Fitting a nanobody to a Spirochaetota Hpt domain

A proline sits near the start of a helix in our target, an Hpt domain-containing protein from Spirochaetota. Around its ring lie loops with accessible backbone, small nonpolar side chains and arginines on neighbouring helices. What should a nanobody offer such a surface? Every structure and binding outcome here is a computed prediction, not a measurement.

Target sequence: MMTVNTAEALARLDDDREIYEELIEAFLQDSPADMNNLRTAVSALDMVKIAYHAHKIKGAALTLGAERLSNCAEILEKAARKEEAADYPALFRDMEAEYTTAAEELASFNRSR

Starting nanobody: EVQLVESGGGLVQAGGSLRLSCAASGFTLSNALTYWYRQAPGKEREWVAAIGVNGNTFYADSVKGRFTISRDNSKNTVYLQMNSLKPEDTAVYYCNVLRVVGGGAFDDYWGQGTQVTVSS

The two are predicted to dock like this:
């Protein structure tokens, strides 16, 4: 069972599969850098940059139907914005695991035609 | 080969102080994120202090104002200065070092721990 809800995401796009595929391609092209920037921000404990990069990934994930990734990104974003005492590496590892799963599912979606 | 050696633990009376050290070999601590964790008997391990690559520091609420994390780059060592110690600070203290590597998540290294016992 996929973790990305592609049916819901497509429905929000009036079932425009070409637009959805273009959004996936942009995400797969841009998100590795966004994840790397987030990892670097976590290593510096830079709360402003953590929140910024987590927010960006949260938005993209939500648009594409990657709800588990979006939820992990939101947890990290909110902790950083509040400057909460937290295990930021653990929060990032949770998010990275969901990112890897979502990215593979989205790539497979684009290949399945 | 990466090695982490904690030291500085011991027995101290409540209100006392200890300074823990985490000395690294095989990589440079100034390029790594360091957390101090502690684990009391029968409890889950919890983080207490962190120092980032840029020197930013973060503390758990239970230790804020009493503990100070610092890094001495010339000695490749991270310290945890623990003041105003309480019996509830009794635990094994671990340093955890996360090195950023290219193309992936963190490389994660742990020391073997040093015992801190605070008597009332």
């Amino acid at each position: 069972m996929m973790t990305v809800n592609t049916a819901e995401a497509l429905a929000r796009l009036d079932d425009d599969r070409e637009i959805y595929e273009e959004l996936i391609e942009a995400f797969l092209q841009d998100s590795p850098a966004d994840m790397n920037n987030l990892r670097t921000a976590v290593s510096a404990l830079d709360m402003v940059k953590i929140a910024y990069h987590a927010h960006k990934i949260k938005g993209a994930a939500l648009t594409l139907g990657a709800e588990r990734l979006s939820n992990c990104a939101e947890i990290l974003e909110k902790a950083a914005r509040k400057e909460e005492a937290a295990d930021y590496p653990a929060l990032f590892r949770d998010m990275e695991a969901e990112y890897t799963t979502a990215a593979e599912e989205l790539a497979s979606f684009n290949r399945s035609r | 080969e990466v090695q982490l050696v904690e030291s500085g633990g011991g027995l101290v009376q409540a209100g006392g102080s200890l300074r823990l050290s985490c000395a690294a070999s095989g990589f440079t601590l100034s390029n790594a994120l360091t957390y101090w964790y502690r684990q009391a008997p029968g409890k889950e391990r919890e983080w207490v202090a962190a120092i980032g690559v840029n020197g930013n520091t973060f503390y758990a609420d239970s230790v804020k104002g009493r503990f100070t994390i610092s890094r001495d780059n010339s000695k490749n060592t991270v310290y945890l200065q623990m003041n105003s110690l309480k019996p509830e600070d009794t635990a094994v203290y671990y340093c955890n070092v996360l090195r950023v590597v290219g193309g992936g998540a963190f490389d994660d290294y742990w020391g073997q721990g040093t015992q801190v016992t605070v008597s009332s």

Numbering runs sequentially along each chain, not by an antibody scheme. At the start, the binder's CDR1 covers that proline, target P89, its CDR2 lies along target S43 to L45, and its CDR3 reaches target R39 and R93. Each round makes substitutions in the template, meaning the best binder so far.

Round 1. What does F58M do in CDR2?

Result: It scores above the starting design and becomes the template. The phenylalanine lay against target M47, E83, E84, A85 and Y88. Methionine keeps A85 and Y88 and trades the others for target L45 and A86. A flexible, nonpolar chain probably fits between these loops better than a rigid ring.

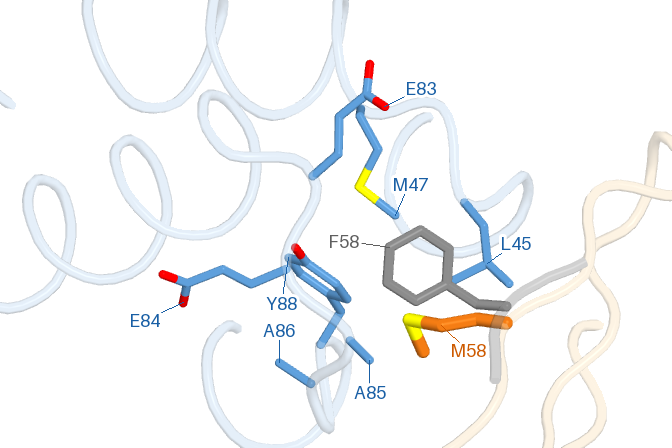
F58M, with the old side chain gray, the new one orange and target residues, including L45, A85 and Y88, blue. Dashes in these pictures mark polar contacts in a single prediction; only those that persist from model to model count as bonds in the text.

Round 2. How does L33P/V53I/M58F fare?

Result: The variant scores far below the template and is dropped. It has no reliably predicted pose, so we know only what was there before. Binder L33 touched target V42, S43, L45 and P89, and binder V53 shared a backbone hydrogen bond with target S43. Proline may distort CDR1, and the gain at binder position 58 is undone, but we cannot divide the blame.

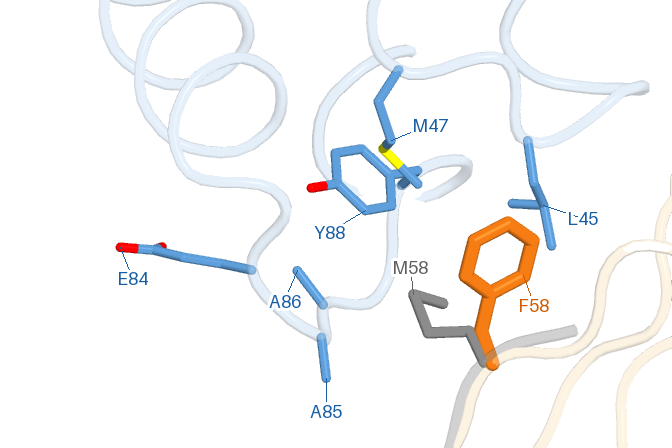
M58F laid onto the template's pose, near target L45, A85 and Y88.

Round 3. And if we try V53I/N54R/M58R, all in CDR2?

Result: This scores far below the template, which stays. Again the binder cannot be placed with confidence. Binder N54 rested on target A44, and binder M58 on a largely nonpolar patch. Long, charged arginines may suit neither place, though no substitution is tested alone.

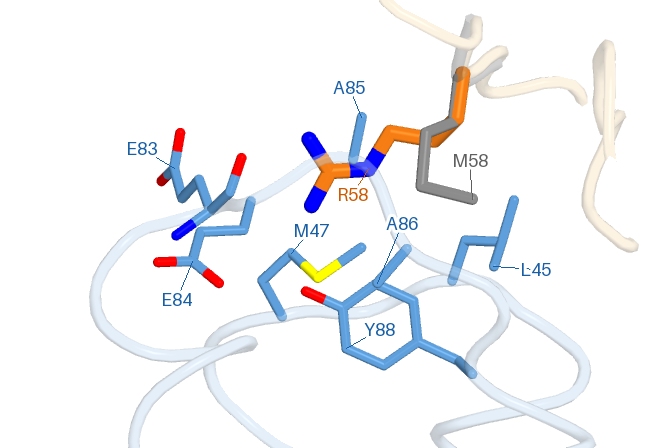
M58R overlaid on the template's pose, beside target L45, E84 and Y88.

Round 4. What comes of V100I in CDR3?

Result: It scores about level with the template and is not kept. Valine touched target R39, and the longer isoleucine also reaches target S43. An added contact need not make a better design.

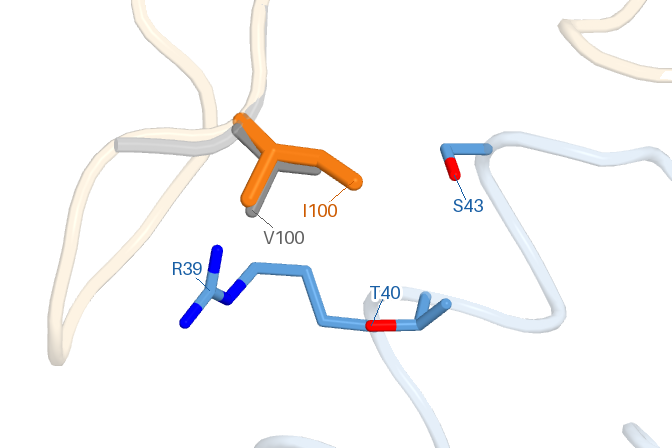
V100I beside target R39, T40 and S43.

Round 5. What happens with M58N?

Result: Asparagine scores below methionine, so the template stands. It forms a hydrogen bond to the backbone of target E84 but gives up the packing against target L45, A85, A86 and Y88. Binder N54 also leaves target A44. The polar bond apparently cannot repay the lost nonpolar contact.

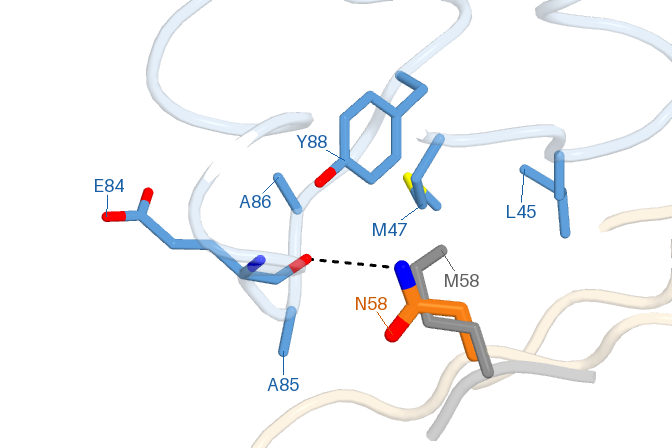
M58N among target L45, E84, A85 and Y88.

Round 6. Where does V53T/G104E land?

Result: The pair scores above the template, and both are carried forward. Binder T53 keeps valine's backbone hydrogen bond with target S43, while no longer touching target A44. Binder E104 bonds through its backbone to target R39, just as glycine did. These contacts do not explain the gain, though a negative charge near that arginine may help.

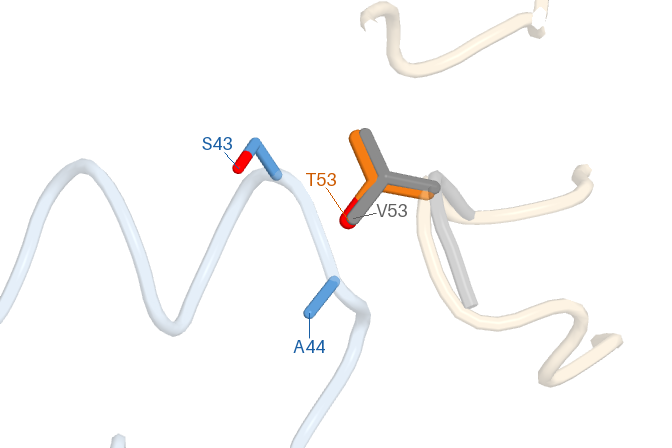
V53T next to target S43 and A44.

Round 7. What would you expect from N54E/V100I/D108E?

Result: This set scores above the template and replaces it. Binder E54 still rests on target A44, now with a like charge nearby in target D46. Binder I100 adds target T40 to its contact with R39, and binder E108 preserves the salt bridge to target R93. Since V100I alone made little difference earlier, the glutamates or the combination may be responsible, despite the possible repulsion.

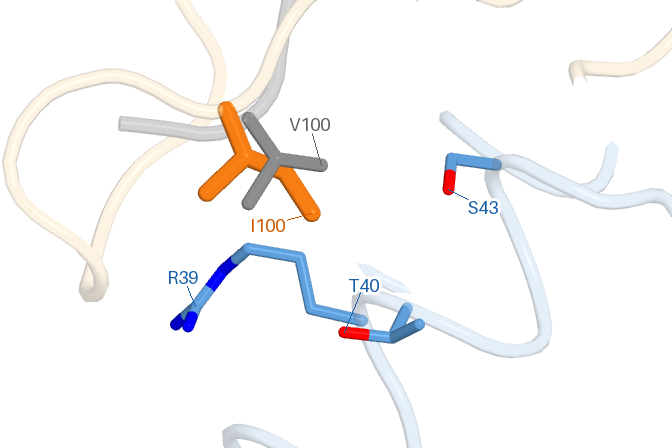
V100I with target R39, T40 and S43.

Round 8. How about M58F/E104G?

Result: The design scores far below the template and is set aside. Phenylalanine keeps target L45 and A85 and picks up M47, but loses A86 and Y88. Binder G104 retains the backbone bond to target R39. The outcome agrees with round 1, and losing glutamate's charge or loosening CDR3 with glycine may add to the cost.

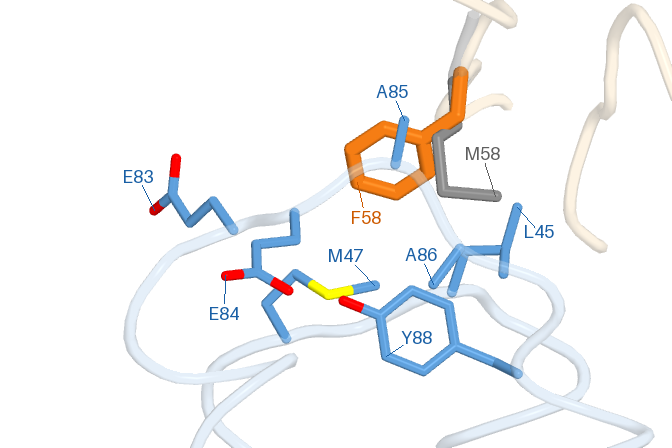
M58F amid target L45, M47, A85, A86 and Y88.

Round 9. What follows from N56M/M58T/I100Q/G103S?

Result: Together they score far below the template, and none is kept. In CDR3, binder Q100 gains hydrogen bonds to target N36 and T40, and binder S103 gains a backbone bond to target R39, although binder F106 leaves target S43. In CDR2, binder M56 loses asparagine's bonds to the backbone of target A44 and L45, while binder T58 only grazes target L45 and A85. The CDR2 losses plausibly outweigh the new bonds.

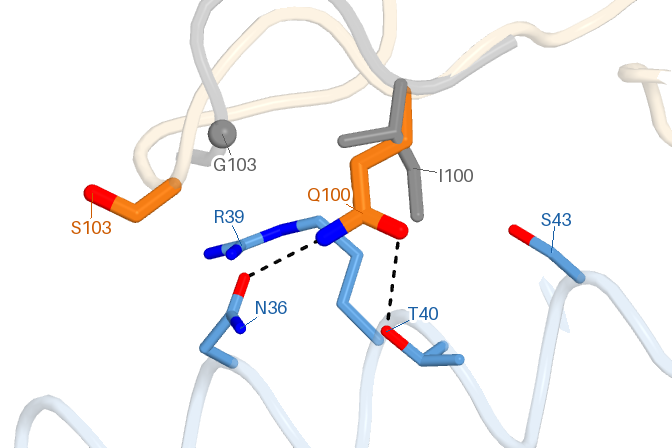
I100Q/G103S near target N36, R39, T40 and S43.

Round 10. What does L98H/A105E/F106L/D107A do to CDR3?

Result: It scores above the template and takes its place. Binder H98 stays on target P89, as leucine did, and adds a hydrogen bond to target R93. Binder L106 gives up target V42 and S43, keeps R39 and F92, and now meets P89 and R93, bonding to the latter through its backbone. Binder E105 and A107 only brush the target. Meanwhile binder E108 loses its salt bridge, and binder W47 its contact with target D87. The new hold on target R93 may drive the gain, but no single substitution can claim it.

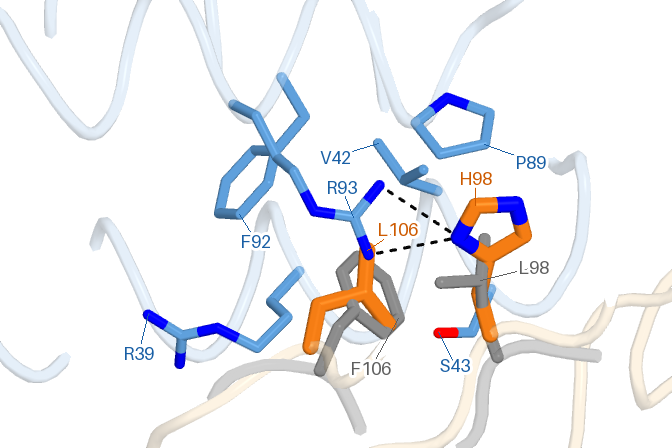
F106L/L98H with target R39, P89, F92 and R93.

Round 11. How does T53V/M58F/H98L/L106F compare?

Result: It scores far below the template, which is retained. No dependable pose emerges, so there are no new contacts to read. Each restored residue belonged to the starting interface, which suggests that a side chain's worth depends on what has changed around it.

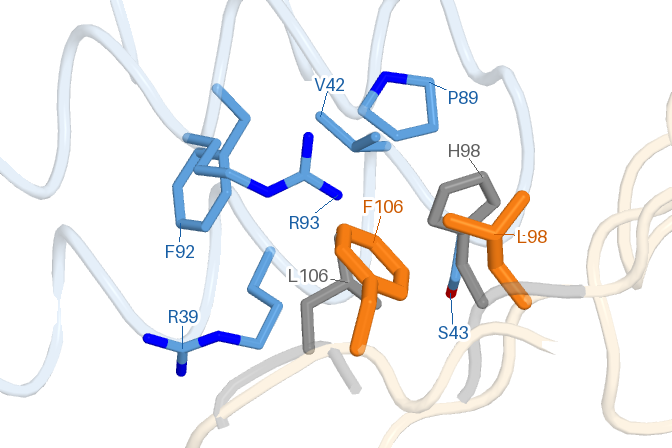
L106F/H98L shown with target R39, P89, F92 and R93.

Round 12. What should we make of Y35F/N56D/L106F?

Result: The variant scores below the template and is not adopted. Without its hydroxyl, binder F35 still touches target P89 but loses the hydrogen bonds to the backbone of target A86 and Y88. Binder D56, lacking asparagine's donor group, loses those to target A44 and L45, and binder E54 also leaves A44. Binder F106 regains target V42 and S43 and keeps the backbone bond to R93. The missing hydrogen bonds seem the likeliest cause.

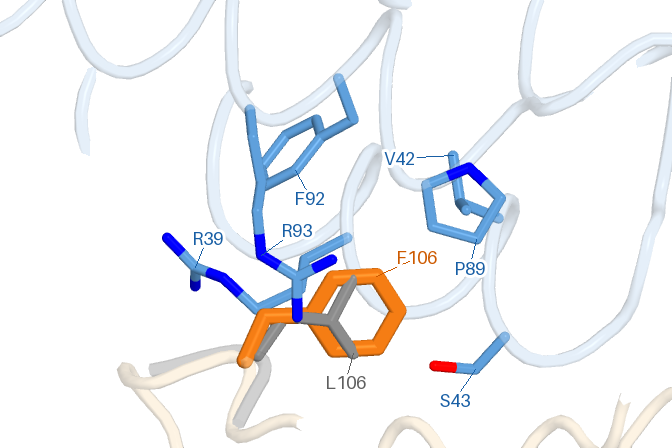
L106F among target V42, S43, P89, F92 and R93.

Round 13. What about Y35Q alone, in CDR1?

Result: Glutamine scores below tyrosine, which stays. It touches target P89 and hydrogen bonds to target D87, but the bonds to the backbone of target A86 and Y88 are gone. Elsewhere, binder L33 leaves target V42, while binder E108 recovers its salt bridge. Tyrosine probably serves best because its ring both covers the proline and holds a hydroxyl at the right distance from the backbone.

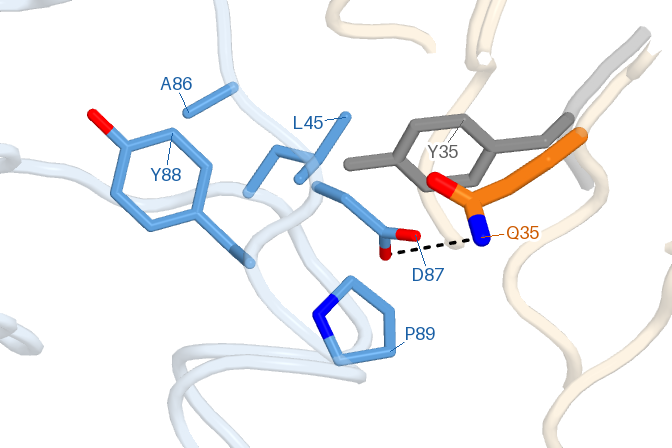
Y35Q beside target A86, D87, Y88 and P89.

Round 14. Where does H98I/L106W/E108W leave us?

Result: This combination scores below the template and is discarded. Binder W106 hydrogen bonds to target S43, and binder W108 lies against target P89 and R93. However, neither binder I98 nor W106 keeps its predecessor's hydrogen bond to target R93. Added bulk seems a poor exchange for those polar contacts.

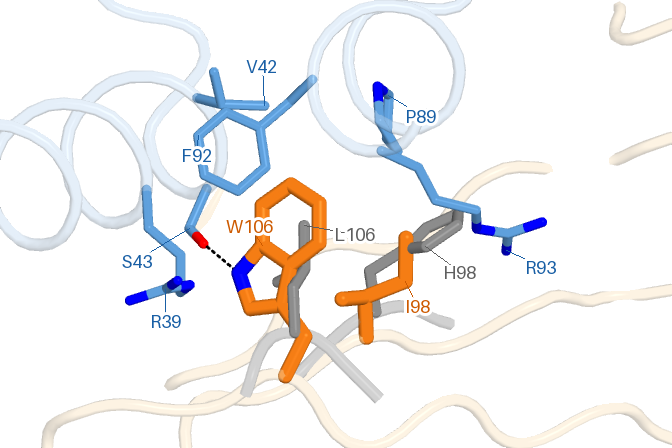
L106W/H98I near target S43, P89, F92 and R93.

Round 15. What is the effect of G103L?

Result: The two designs score much the same, so glycine remains. It only skimmed target N36 and R39, whereas leucine makes a backbone hydrogen bond to R39. Binder E104 already bonds to that arginine in the template, so another bond may add little.

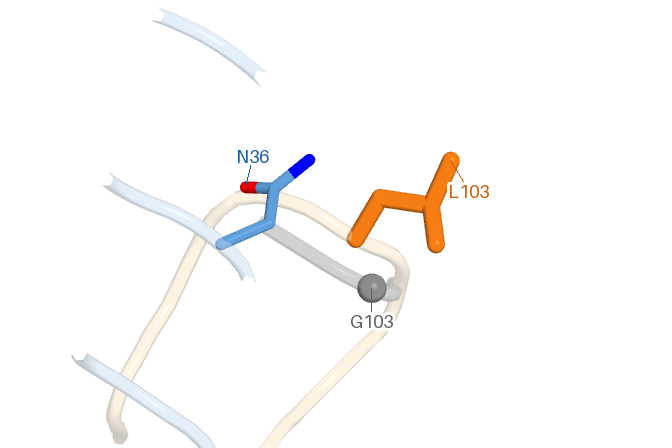
G103L next to target N36.

Round 16. How does Y35W/I100K turn out?

Result: It scores far below the template and is not kept. Binder W35 touches target P89 but loses tyrosine's bonds to the target backbone. Binder K100 hydrogen bonds to target T40 while bringing a positive charge beside target R39. Binder H98 and L106 lose their bonds to target R93, and binder L33 leaves target V42. The larger ring, charge repulsion or both may shift the interface.

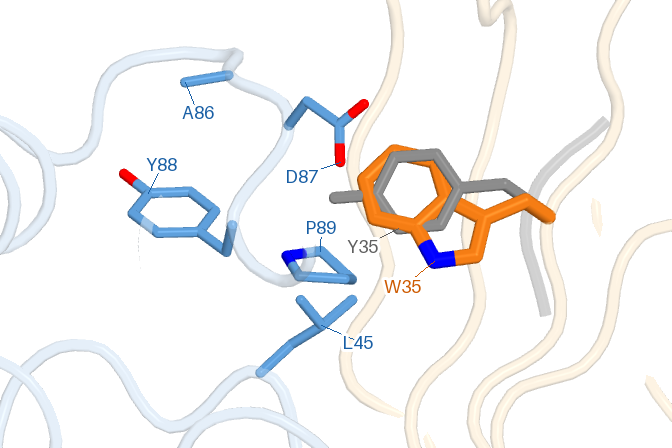
Y35W with target A86, D87, Y88 and P89.

The best design overall comes from round 10. It carries V53T/N54E/F58M/L98H/V100I/G104E/A105E/F106L/D107A/D108E, scores far above the start, and has a confidently predicted interface.

Final nanobody: EVQLVESGGGLVQAGGSLRLSCAASGFTLSNALTYWYRQAPGKEREWVAAIGTEGNTMYADSVKGRFTISRDNSKNTVYLQMNSLKPEDTAVYYCNVHRIVGGEELAEYWGQGTQVTVSS

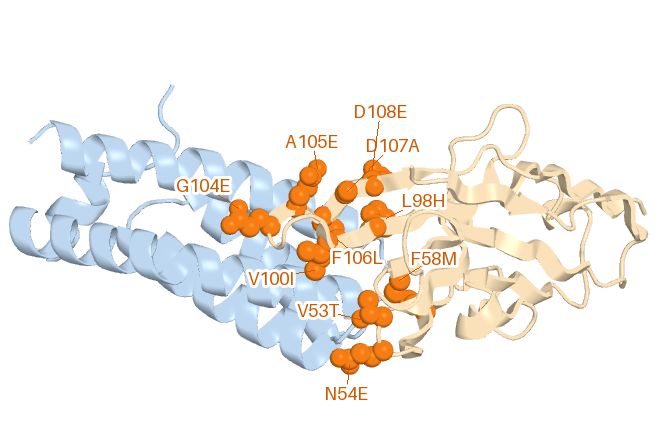
The whole final complex, with the target pale blue, the binder pale orange and side chains that differ from the start as orange spheres.

So what does this target want from a binder? The predictions most clearly favor methionine at binder position 58, flexible and nonpolar against target L45, A85 and Y88, and tyrosine at binder position 35, covering target P89 and bonding to the nearby backbone. Single substitutions support both choices.

With less certainty, since the evidence comes from grouped substitutions, they favor leucine at binder position 33, a hydrogen bond donor such as asparagine at 56, and histidine at 98 with leucine at 106 around target P89 and R93. The favored design also keeps backbone bonds from binder T53 to target S43 and from binder E104 to target R39. Binder framework residues Y37 and W47 meet the target loop from A85 to D87, but are never varied.

The predictions disfavor phenylalanine or asparagine at binder position 58 and every tested replacement for binder Y35. They also count against combinations that put proline in CDR1, arginines in CDR2, or tryptophans or lysine in CDR3. Above all, they favor preserving these fitted contacts over collecting new ones at their expense.